Nanobody design against the FMN reductase NtaB

A valine on a helix of NtaB, the NADH-dependent FMN reductase of Oceanibacterium hippocampi, lay between two loops of the starting nanobody and touched both. Around it were other hydrophobic helix residues, a glycine-containing loop and several acidic side chains. All structures and outcomes described here were computed, with each design judged at its predicted interface, and none was measured.

Target sequence: MMPAKSVNASAFREAMGRFVTGVTVVTAMTAEAGPVGITVNSFNSVSLDPPLVLFSIDRLSQQFGPLIRARRYAVNVLGREQEVLSRIFSLPQADRWNGVGYSETSAGSPYFPEALACFDCEAFAQHDGGDHVIFIGRVVDVIVGDPAEPLVYYRGRYNRLESA

Starting nanobody: QVQLVESGGGLVQPGGSLRLSCAASGFTISSYVMGWFRQDPGKEREFVAALITSVDYTAYADSVKGRFTISRDNAKNTLYLQMNNPKPEDTAVYYCARLIIIPGRSIRFVADYWGQGTQVTVSS

The predicted pose of the binder on its target:
Amino acid sequence: MMPAKSVNASAFREAMGRFVTGVTVVTAMTAEAGPVGITVNSFNSVSLDPPLVLFSIDRLSQQFGPLIRARRYAVNVLGREQEVLSRIFSLPQADRWNGVGYSETSAGSPYFPEALACFDCEAFAQHDGGDHVIFIGRVVDVIVGDPAEPLVYYRGRYNRLESA
Amino acid sequence: QVQLVESGGGLVQPGGSLRLSCAASGFTISSYVMGWFRQDPGKEREFVAALITSVDYTAYADSVKGRFTISRDNAKNTLYLQMNNPKPEDTAVYYCARLIIIPGRSIRFVADYWGQGTQVTVSS
Repeated sequence: MMPAKSVNASAFREAMGRFVTGVTVVTAMTAEAGPVGITVNSFNSVSLDPPLVLFSIDRLSQQFGPLIRARRYAVNVLGREQEVLSRIFSLPQADRWNGVGYSETSAGSPYFPEALACFDCEAFAQHDGGDHVIFIGRVVDVIVGDPAEPLVYYRGRYNRLESA
Repeated sequence: QVQLVESGGGLVQPGGSLRLSCAASGFTISSYVMGWFRQDPGKEREFVAALITSVDYTAYADSVKGRFTISRDNAKNTLYLQMNNPKPEDTAVYYCARLIIIPGRSIRFVADYWGQGTQVTVSS
């Protein structure tokens, strides 16, 4: 007997959209593709000891291959005024770095120094997540930028925090 | 070799309109960040407008917002600046540029390639 009927994809996305997130760009330098980057809103903490973070990447993304093989990467938490970076790194095409400046970590990973925070990571583990892979990164350094309002994602749209 | 060739400059009356063109060769404008700067004699070049073609993002200097519009024709590999309601203070040499996004707290643009410029003069 099959399990209970499957969840409708549209209903699933609608429900997931009710969970507000920040926005991050995962960045890596690769031998085969040069710099790679992809916007994710699935970033979360995992552990303090060791310091671990996670995010998930769609297996169909053109950035998946280079990123699954990367040994080092960075996670850049975007501020409100950096929405355009989120939009650039959400595109499917490979030339999304044309005209985008970046700094490099000591390991050579691209990062954005004016992001709210940057997590400099070693690849720690990867787990099957159905049509995605869950990446676990071990944080070896953090860069905390100047305070600014975050870029917010809610109900499939960019948003902002209301002033207190 | 990257080349940017501006045209369409000249004399325009206040309140009129003028369209500048920038023909690009050696690269595809749809894959890059493009923009316009302008310069008065003896002063530094001043940002006017930028276009990130991949996401249709535009940015304008406060002094030109609502009057100037940046656009492109990908088939002709050409960037445009439509200048409506020009004022005498818009008189300058206008430069087409290929830009790099500097991802600071606010997005900034610096040029890595320049055109040779076209003169725009707004009469009194």

Residues are numbered sequentially along each chain, without an antibody numbering scheme. At the start, the binder's CDR2 lay against target V84, R87, I88 and L91, while CDR1 touched target N98. CDR3 ran along target G99 to G101 and also reached Q82, V84, L85, F112 and D146. Each step mutated the current lead, the best design up to that point.

Step 1. The CDR3 mutations L99->D and I107->R gave a far poorer predicted binder. Binder L99 had only grazed target G99, while I107 had packed against target V84, and the variant could not be placed with confidence. A charged arginine is an unlikely partner for a valine surface, but the new aspartate may also have disturbed the loop.

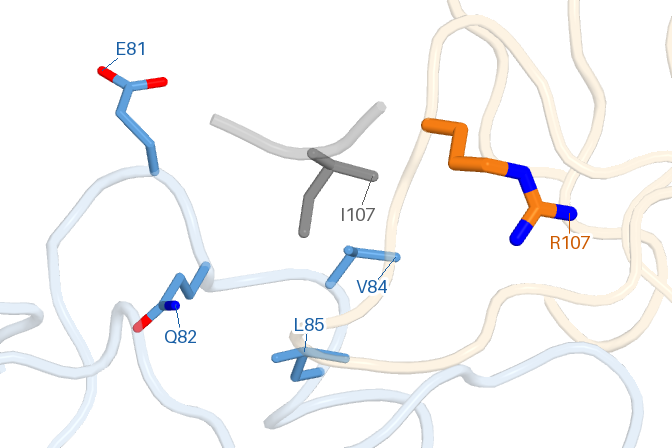
I107->R laid onto the earlier pose near target E81, Q82, V84 and L85, with the old side chain gray, the new one orange and target residues blue. These views use one predicted model apiece and draw its polar contacts as dashes; the description keeps to bonds found in a majority of the models.

Step 2. With I100->Y and R105->K in CDR3, the nanobody was less likely to bind, by the model. Binder Y100 packed on target G99 as the isoleucine had, and K105 kept the salt bridge to target D146 while also packing against it. These contacts did not explain the decline, and neither mutation could be singled out.

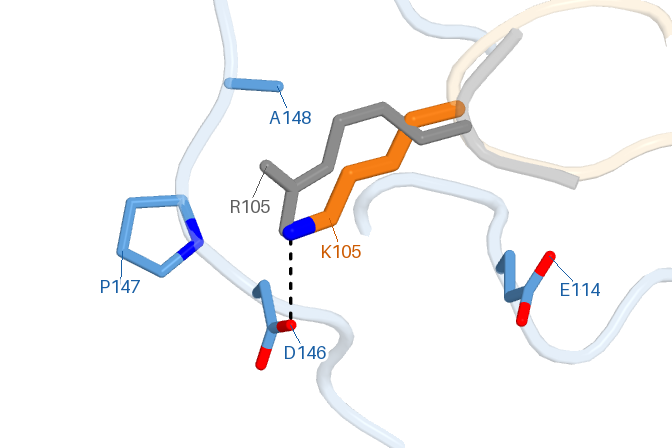
R105->K beside target E114, D146, P147 and A148.

Step 3. I107->A, made alone, left a much poorer predicted binder. The isoleucine had rested on target V84, and with alanine in its place no reliable pose emerged. Alanine is nonpolar but short, which suggested that this CDR3 position needed enough hydrophobic bulk to reach the helix.

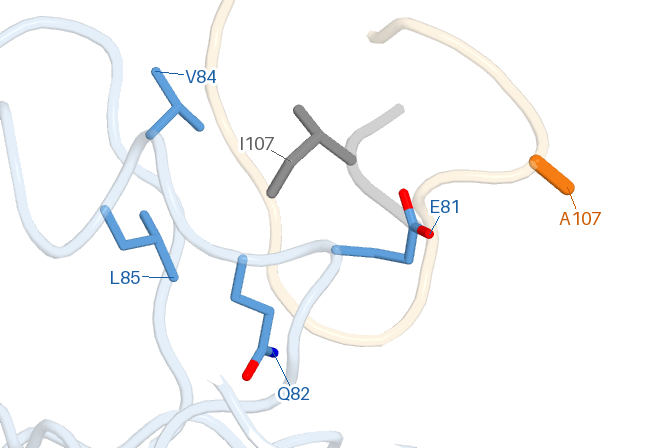
I107->A laid onto the earlier pose, with target E81, Q82, V84 and L85.

Step 4. Pairing S31->D in CDR1 with I101->F in CDR3 made binding far less likely, by the model. Binder S31 had barely reached target N98, whereas I101 had formed backbone-to-backbone hydrogen bonds with target G99 and G101 and packed on target V100. The variant's placement was uncertain. A phenyl ring might have crowded that close backbone pairing, although the added charge could equally have contributed.

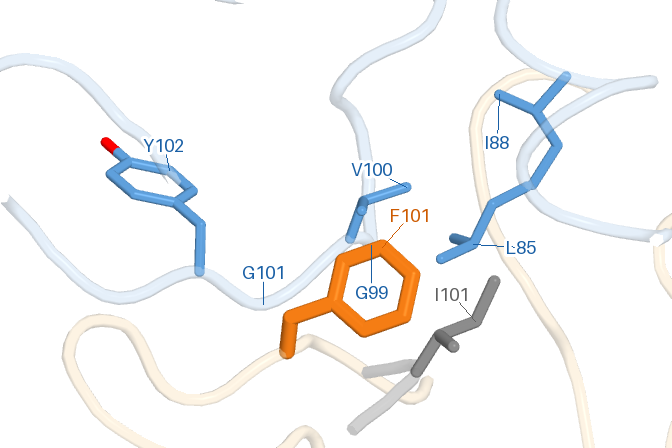
I101->F laid onto the earlier pose, near target L85, I88 and G99 to Y102.

Step 5. Y57->S in CDR2 and G104->R in CDR3 together left predicted binding about level. The serine gave up most of the tyrosine's contact with target V84. Binder R104 retained the backbone hydrogen bond to target Q82 and added packing on E114. A gain may have offset a loss, or both changes may have mattered little, so the starting design remained the current lead.

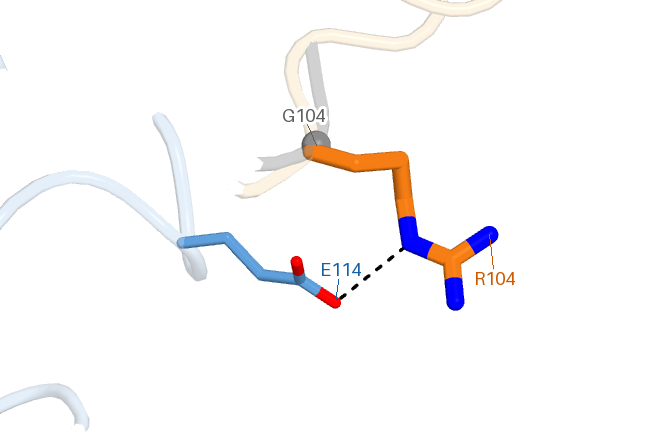
G104->R next to target E114.

Step 6. A poorer predicted binder came from the CDR3 pair P103->L and I107->S. Binder P103 had nestled against target L85, G101 and F112, and I107 against V84, but the variant docked differently. Its L103 packed on target V23, T39, N41 and Y153, hydrogen-bonding to Y153 through its backbone, while S107 hydrogen-bonded to the backbone of target T39 and F89. Losing proline's rigidity, isoleucine's hydrophobic surface or both may have undone the original fit.

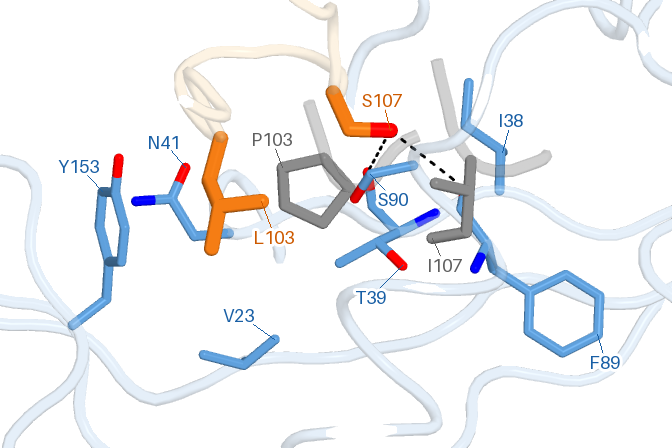
P103->L and I107->S, with the old binder laid onto the new pose near target V23, T39, N41, F89 and Y153.

Step 7. I52->P in CDR2, combined with I101->L in CDR3, produced a far poorer predicted binder. Binder I52 had packed on target I88, and I101 had paired with the backbone of the target's glycine loop. The model found no dependable arrangement for the variant. Proline removes a backbone hydrogen-bond donor and restricts the chain, so it may have distorted CDR2, but this step could not separate the mutations.

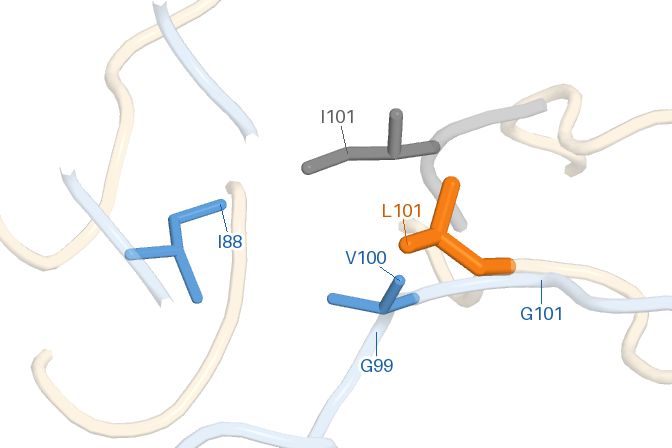
I101->L laid onto the earlier pose, with target I88, G99, V100 and G101.

Step 8. Two histidines, Y32->H in CDR1 and G104->H in CDR3, made the design much less likely to bind, by the model. The pose shifted, and binder position 32 lost its packing on target N98. Position 104 exchanged its backbone hydrogen bond to target Q82 for glancing contact with F12 and H132, and binder I101 came off target V100. Since position 104 had accommodated arginine in step 5, the loss of glycine alone seemed an insufficient explanation.

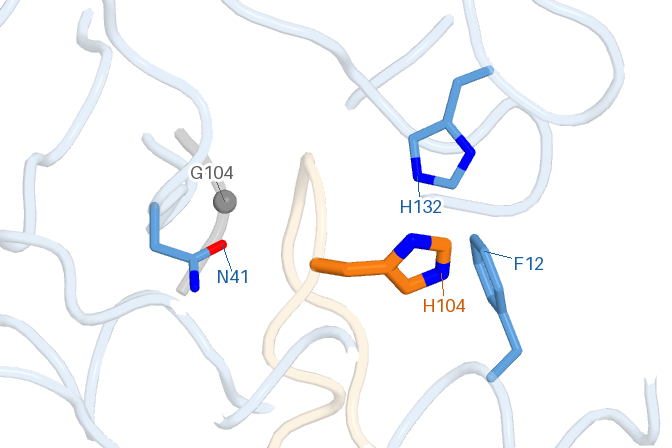
G104->H, with the old binder laid onto the new pose near target F12, N41 and H132.

Step 9. S31->D in CDR1, this time with I101->V in CDR3, yielded a poorer predicted binder. In a different pose, binder D31 brushed target R87 instead of N98. Binder V101 left the target's G99 to G101 segment to pack on and hydrogen-bond with Y153. Because steps 4 and 9 shared the aspartate, neither established what side chain position 101 required.

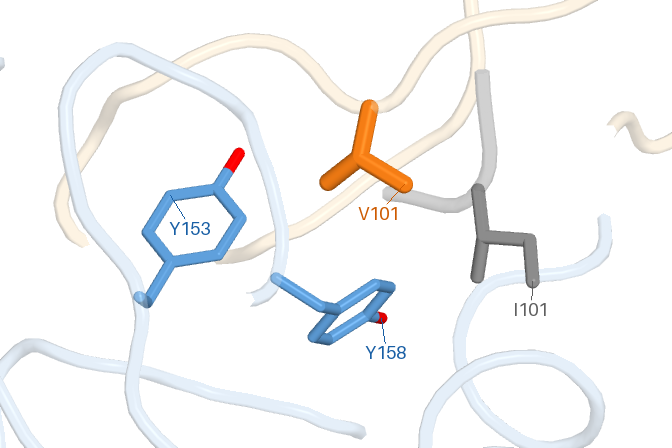
I101->V, with the old binder laid onto the new pose beside target Y153 and Y158.

Step 10. The single CDR2 mutation S54->R gave a better predicted binder. The serine had scarcely touched target L91, whereas the arginine packed against it and hydrogen-bonded to the backbone of target R96 and N98. Arginine probably suited this spot because its long hydrocarbon stem could lie on the leucine while its tip reached backbone carbonyls. This variant became the current lead.

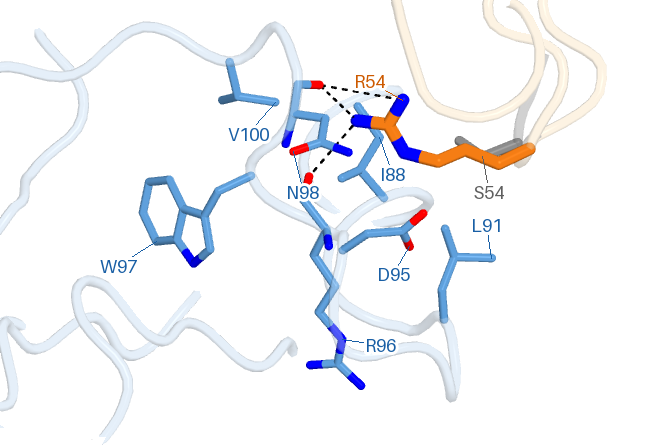
S54->R among target I88, L91, R96 and N98.

Step 11. Adding V55->I in CDR2 and D112->E in CDR3 made binding more likely, by the model. Binder I55 preserved the valine's backbone hydrogen bond to target R87 and its packing on R87, I88 and L91, and now reached V84 too. Binder position 112 had no steady target contact before or after. Fuller coverage of the helix was the likelier cause, though it was not tested alone, and both mutations were carried into the current lead.

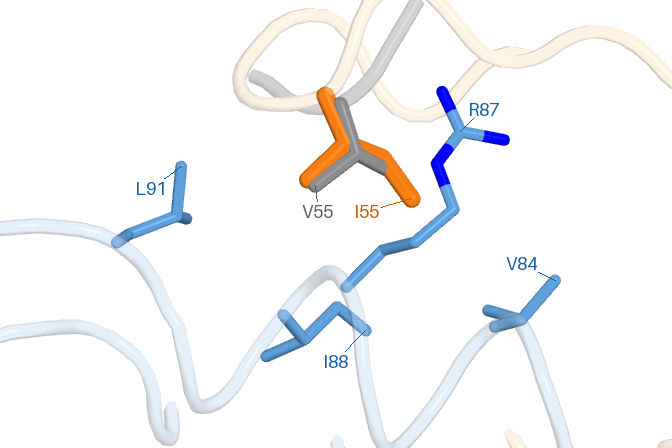
V55->I against target V84, R87, I88 and L91.

Step 12. I101->L on its own made no appreciable difference to predicted binding. The leucine kept the backbone hydrogen bonds to target G99 and G101 but packed on V84 instead of V100. Elsewhere, binder R105 lost its salt bridge to target D146. The mutation was not kept, but its tolerance here pointed to the proline as the likelier problem in step 7, albeit in an earlier design.

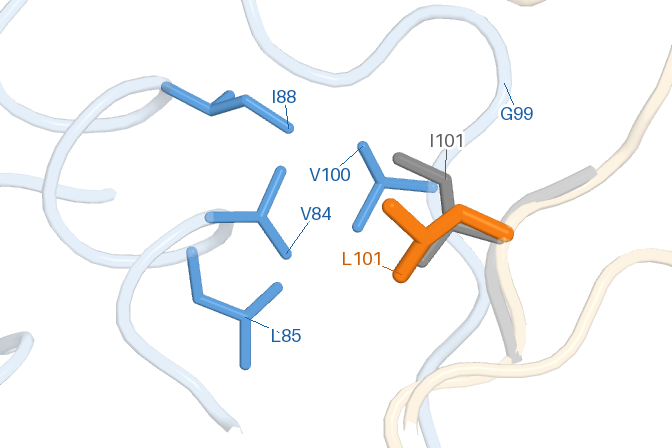
I101->L near target V84, L85, I88, G99 and V100.

Step 13. After I100->M in CDR3, the design was about as likely to bind as the current lead, by the model. Binder I100 had only skimmed target G99, V100 and G101, while the flexible methionine packed on G99 and V100. Closer contact at this position apparently added little, and the isoleucine stayed.

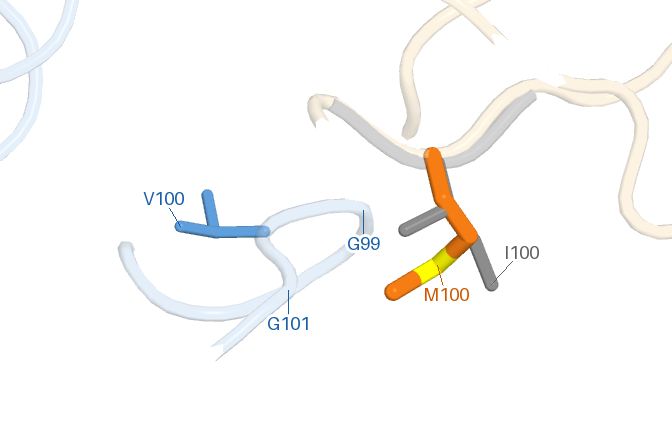
I100->M alongside target G99, V100 and G101.

Step 14. The CDR3 pair I101->L and I107->L gave neither a better nor a poorer predicted binder and was not adopted. Binder L101 held the backbone pairing without packing on target V100, and L107 still covered target V84. Between them, binder P103 took over from G104 in hydrogen-bonding to target Q82, R105 moved from target D146 to E114, and S106 left target E81. Leucine seemed to supply the bulk that alanine had lacked at position 107, while the polar contacts could rearrange.

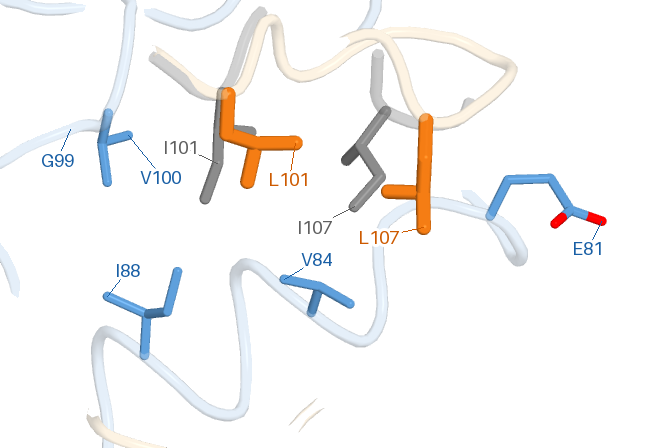
I101->L and I107->L with target E81, V84, I88, G99 and V100.

Step 15. Predicted binding was essentially unchanged by I101->L together with S106->K in CDR3. Binder L101 again kept its backbone bonds and traded target V100 for V84, and R105 gained packing on target E114. Binder K106 lay against target E81 as the serine had, with no salt bridge appearing despite the opposite charges. The current lead was retained.

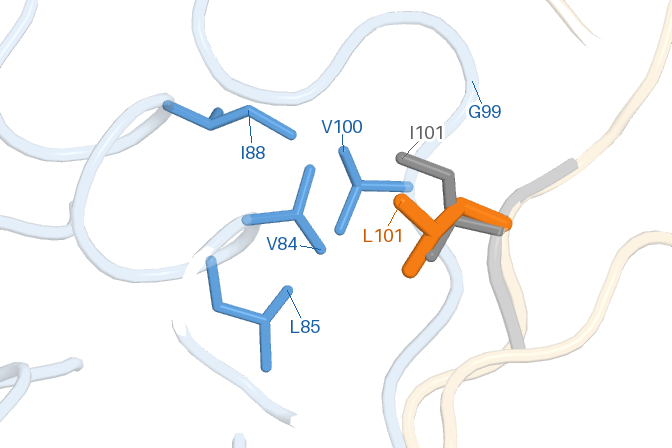
I101->L beside target V84, L85, I88, G99 and V100.

Step 16. I55->V in CDR2 and I107->G in CDR3 resulted in a far poorer predicted binder. The nanobody took another pose, in which binder V55 held only target V84, having lost R87, I88 and L91. Binder G107 had left target V84 and merely grazed S90. Valine at position 55 had supported the original pose before step 11, so the missing side chain at 107 was the stronger suspect, in line with step 3.

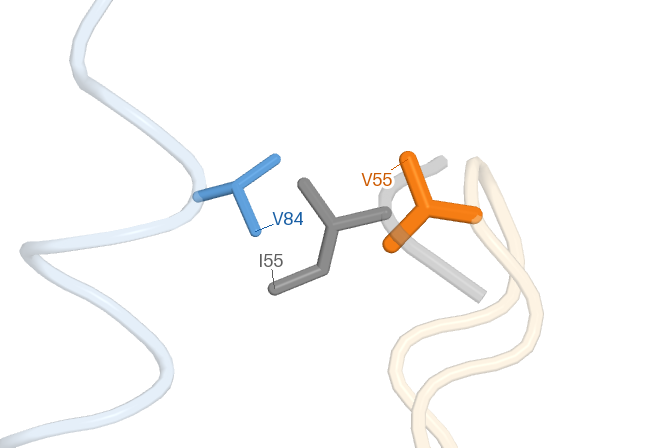
I55->V, with the old binder laid onto the new pose at target V84.

Step 17. With the aromatic pair I55->Y in CDR2 and I107->F in CDR3, the model rated binding far less likely. Binder Y55 packed on target I88, L91 and Q93 and hydrogen-bonded to the I88 backbone, but lost V84 and R87, while F107 made no steady contact. Binder S31 and R54 gained a hydrogen bond and a salt bridge, respectively, to target D95. However, binder R54 came off target L91, I101 off V100 and G104 off Q82. One or both rings were probably too bulky to sit against the helix.

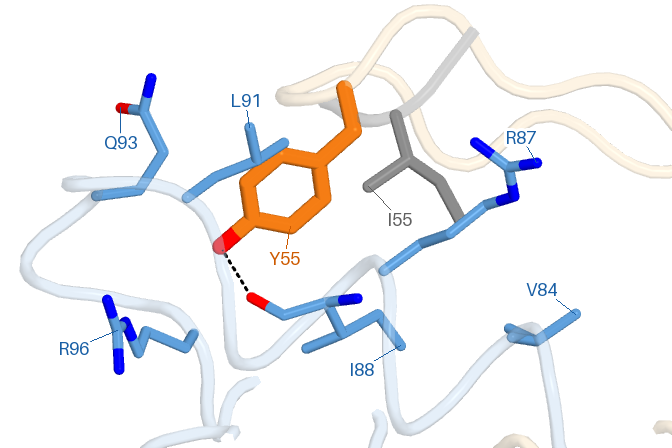
I55->Y near target V84, R87, I88, L91, Q93 and R96.

Step 18. D56->L in CDR2 left the design an equally good predicted binder, or nearly so. Both the aspartate and the leucine barely touched target R87. This position seemed too peripheral for its charge or hydrophobicity to matter much, and the mutation was not retained.

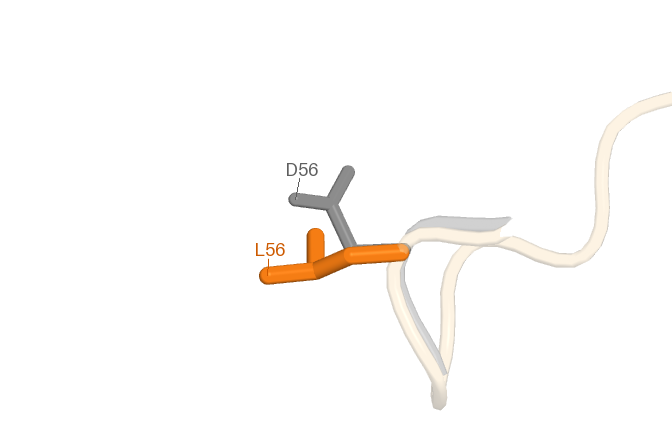
D56->L, with no target residue close enough to be drawn.

The best design was the current lead from step 11, carrying S54->R, V55->I and D112->E. It was a far better predicted binder than the starting nanobody, and its interface was modelled with confidence.

Final nanobody: QVQLVESGGGLVQPGGSLRLSCAASGFTISSYVMGWFRQDPGKEREFVAALITRIDYTAYADSVKGRFTISRDNAKNTLYLQMNNPKPEDTAVYYCARLIIIPGRSIRFVAEYWGQGTQVTVSS

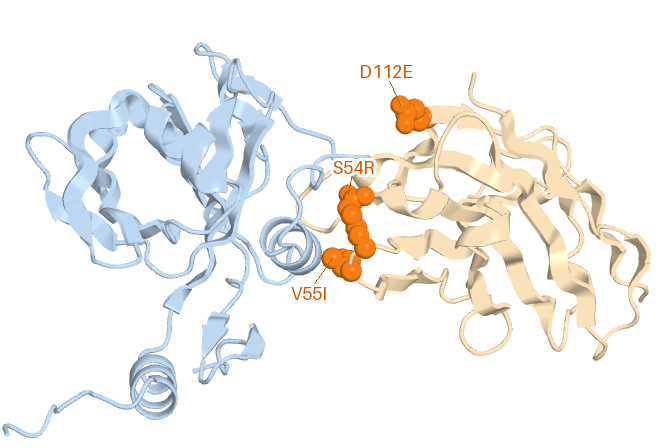
The whole final complex, with the target pale blue, the binder pale orange and the side chains that differ from the start as orange spheres.

Against this target, the predictions favored medium-sized aliphatic side chains on the helical patch around V84 and I88. Binder position 107 did best with isoleucine or leucine against target V84, and isoleucine at binder 55 spanned target V84, R87, I88 and L91. The clearest single gain came from arginine at binder 54, which joined packing on target L91 to hydrogen bonds with the R96 and N98 backbone. Isoleucine or leucine at binder 101 maintained the backbone pairing with target G99 and G101, and every design that matched or beat the current lead retained I52, Y32 and P103 on the binder.

The predictions argued against shrinking binder 107. Less firmly, since these mutations came in pairs, they disfavored polar or charged residues there, aromatic rings at 55, 101 or 107, proline at 52 and aspartate at 31. The salt bridge to target D146 appeared dispensable, and neither closer packing at binder 100 nor a positive charge beside target E81 brought a predicted gain.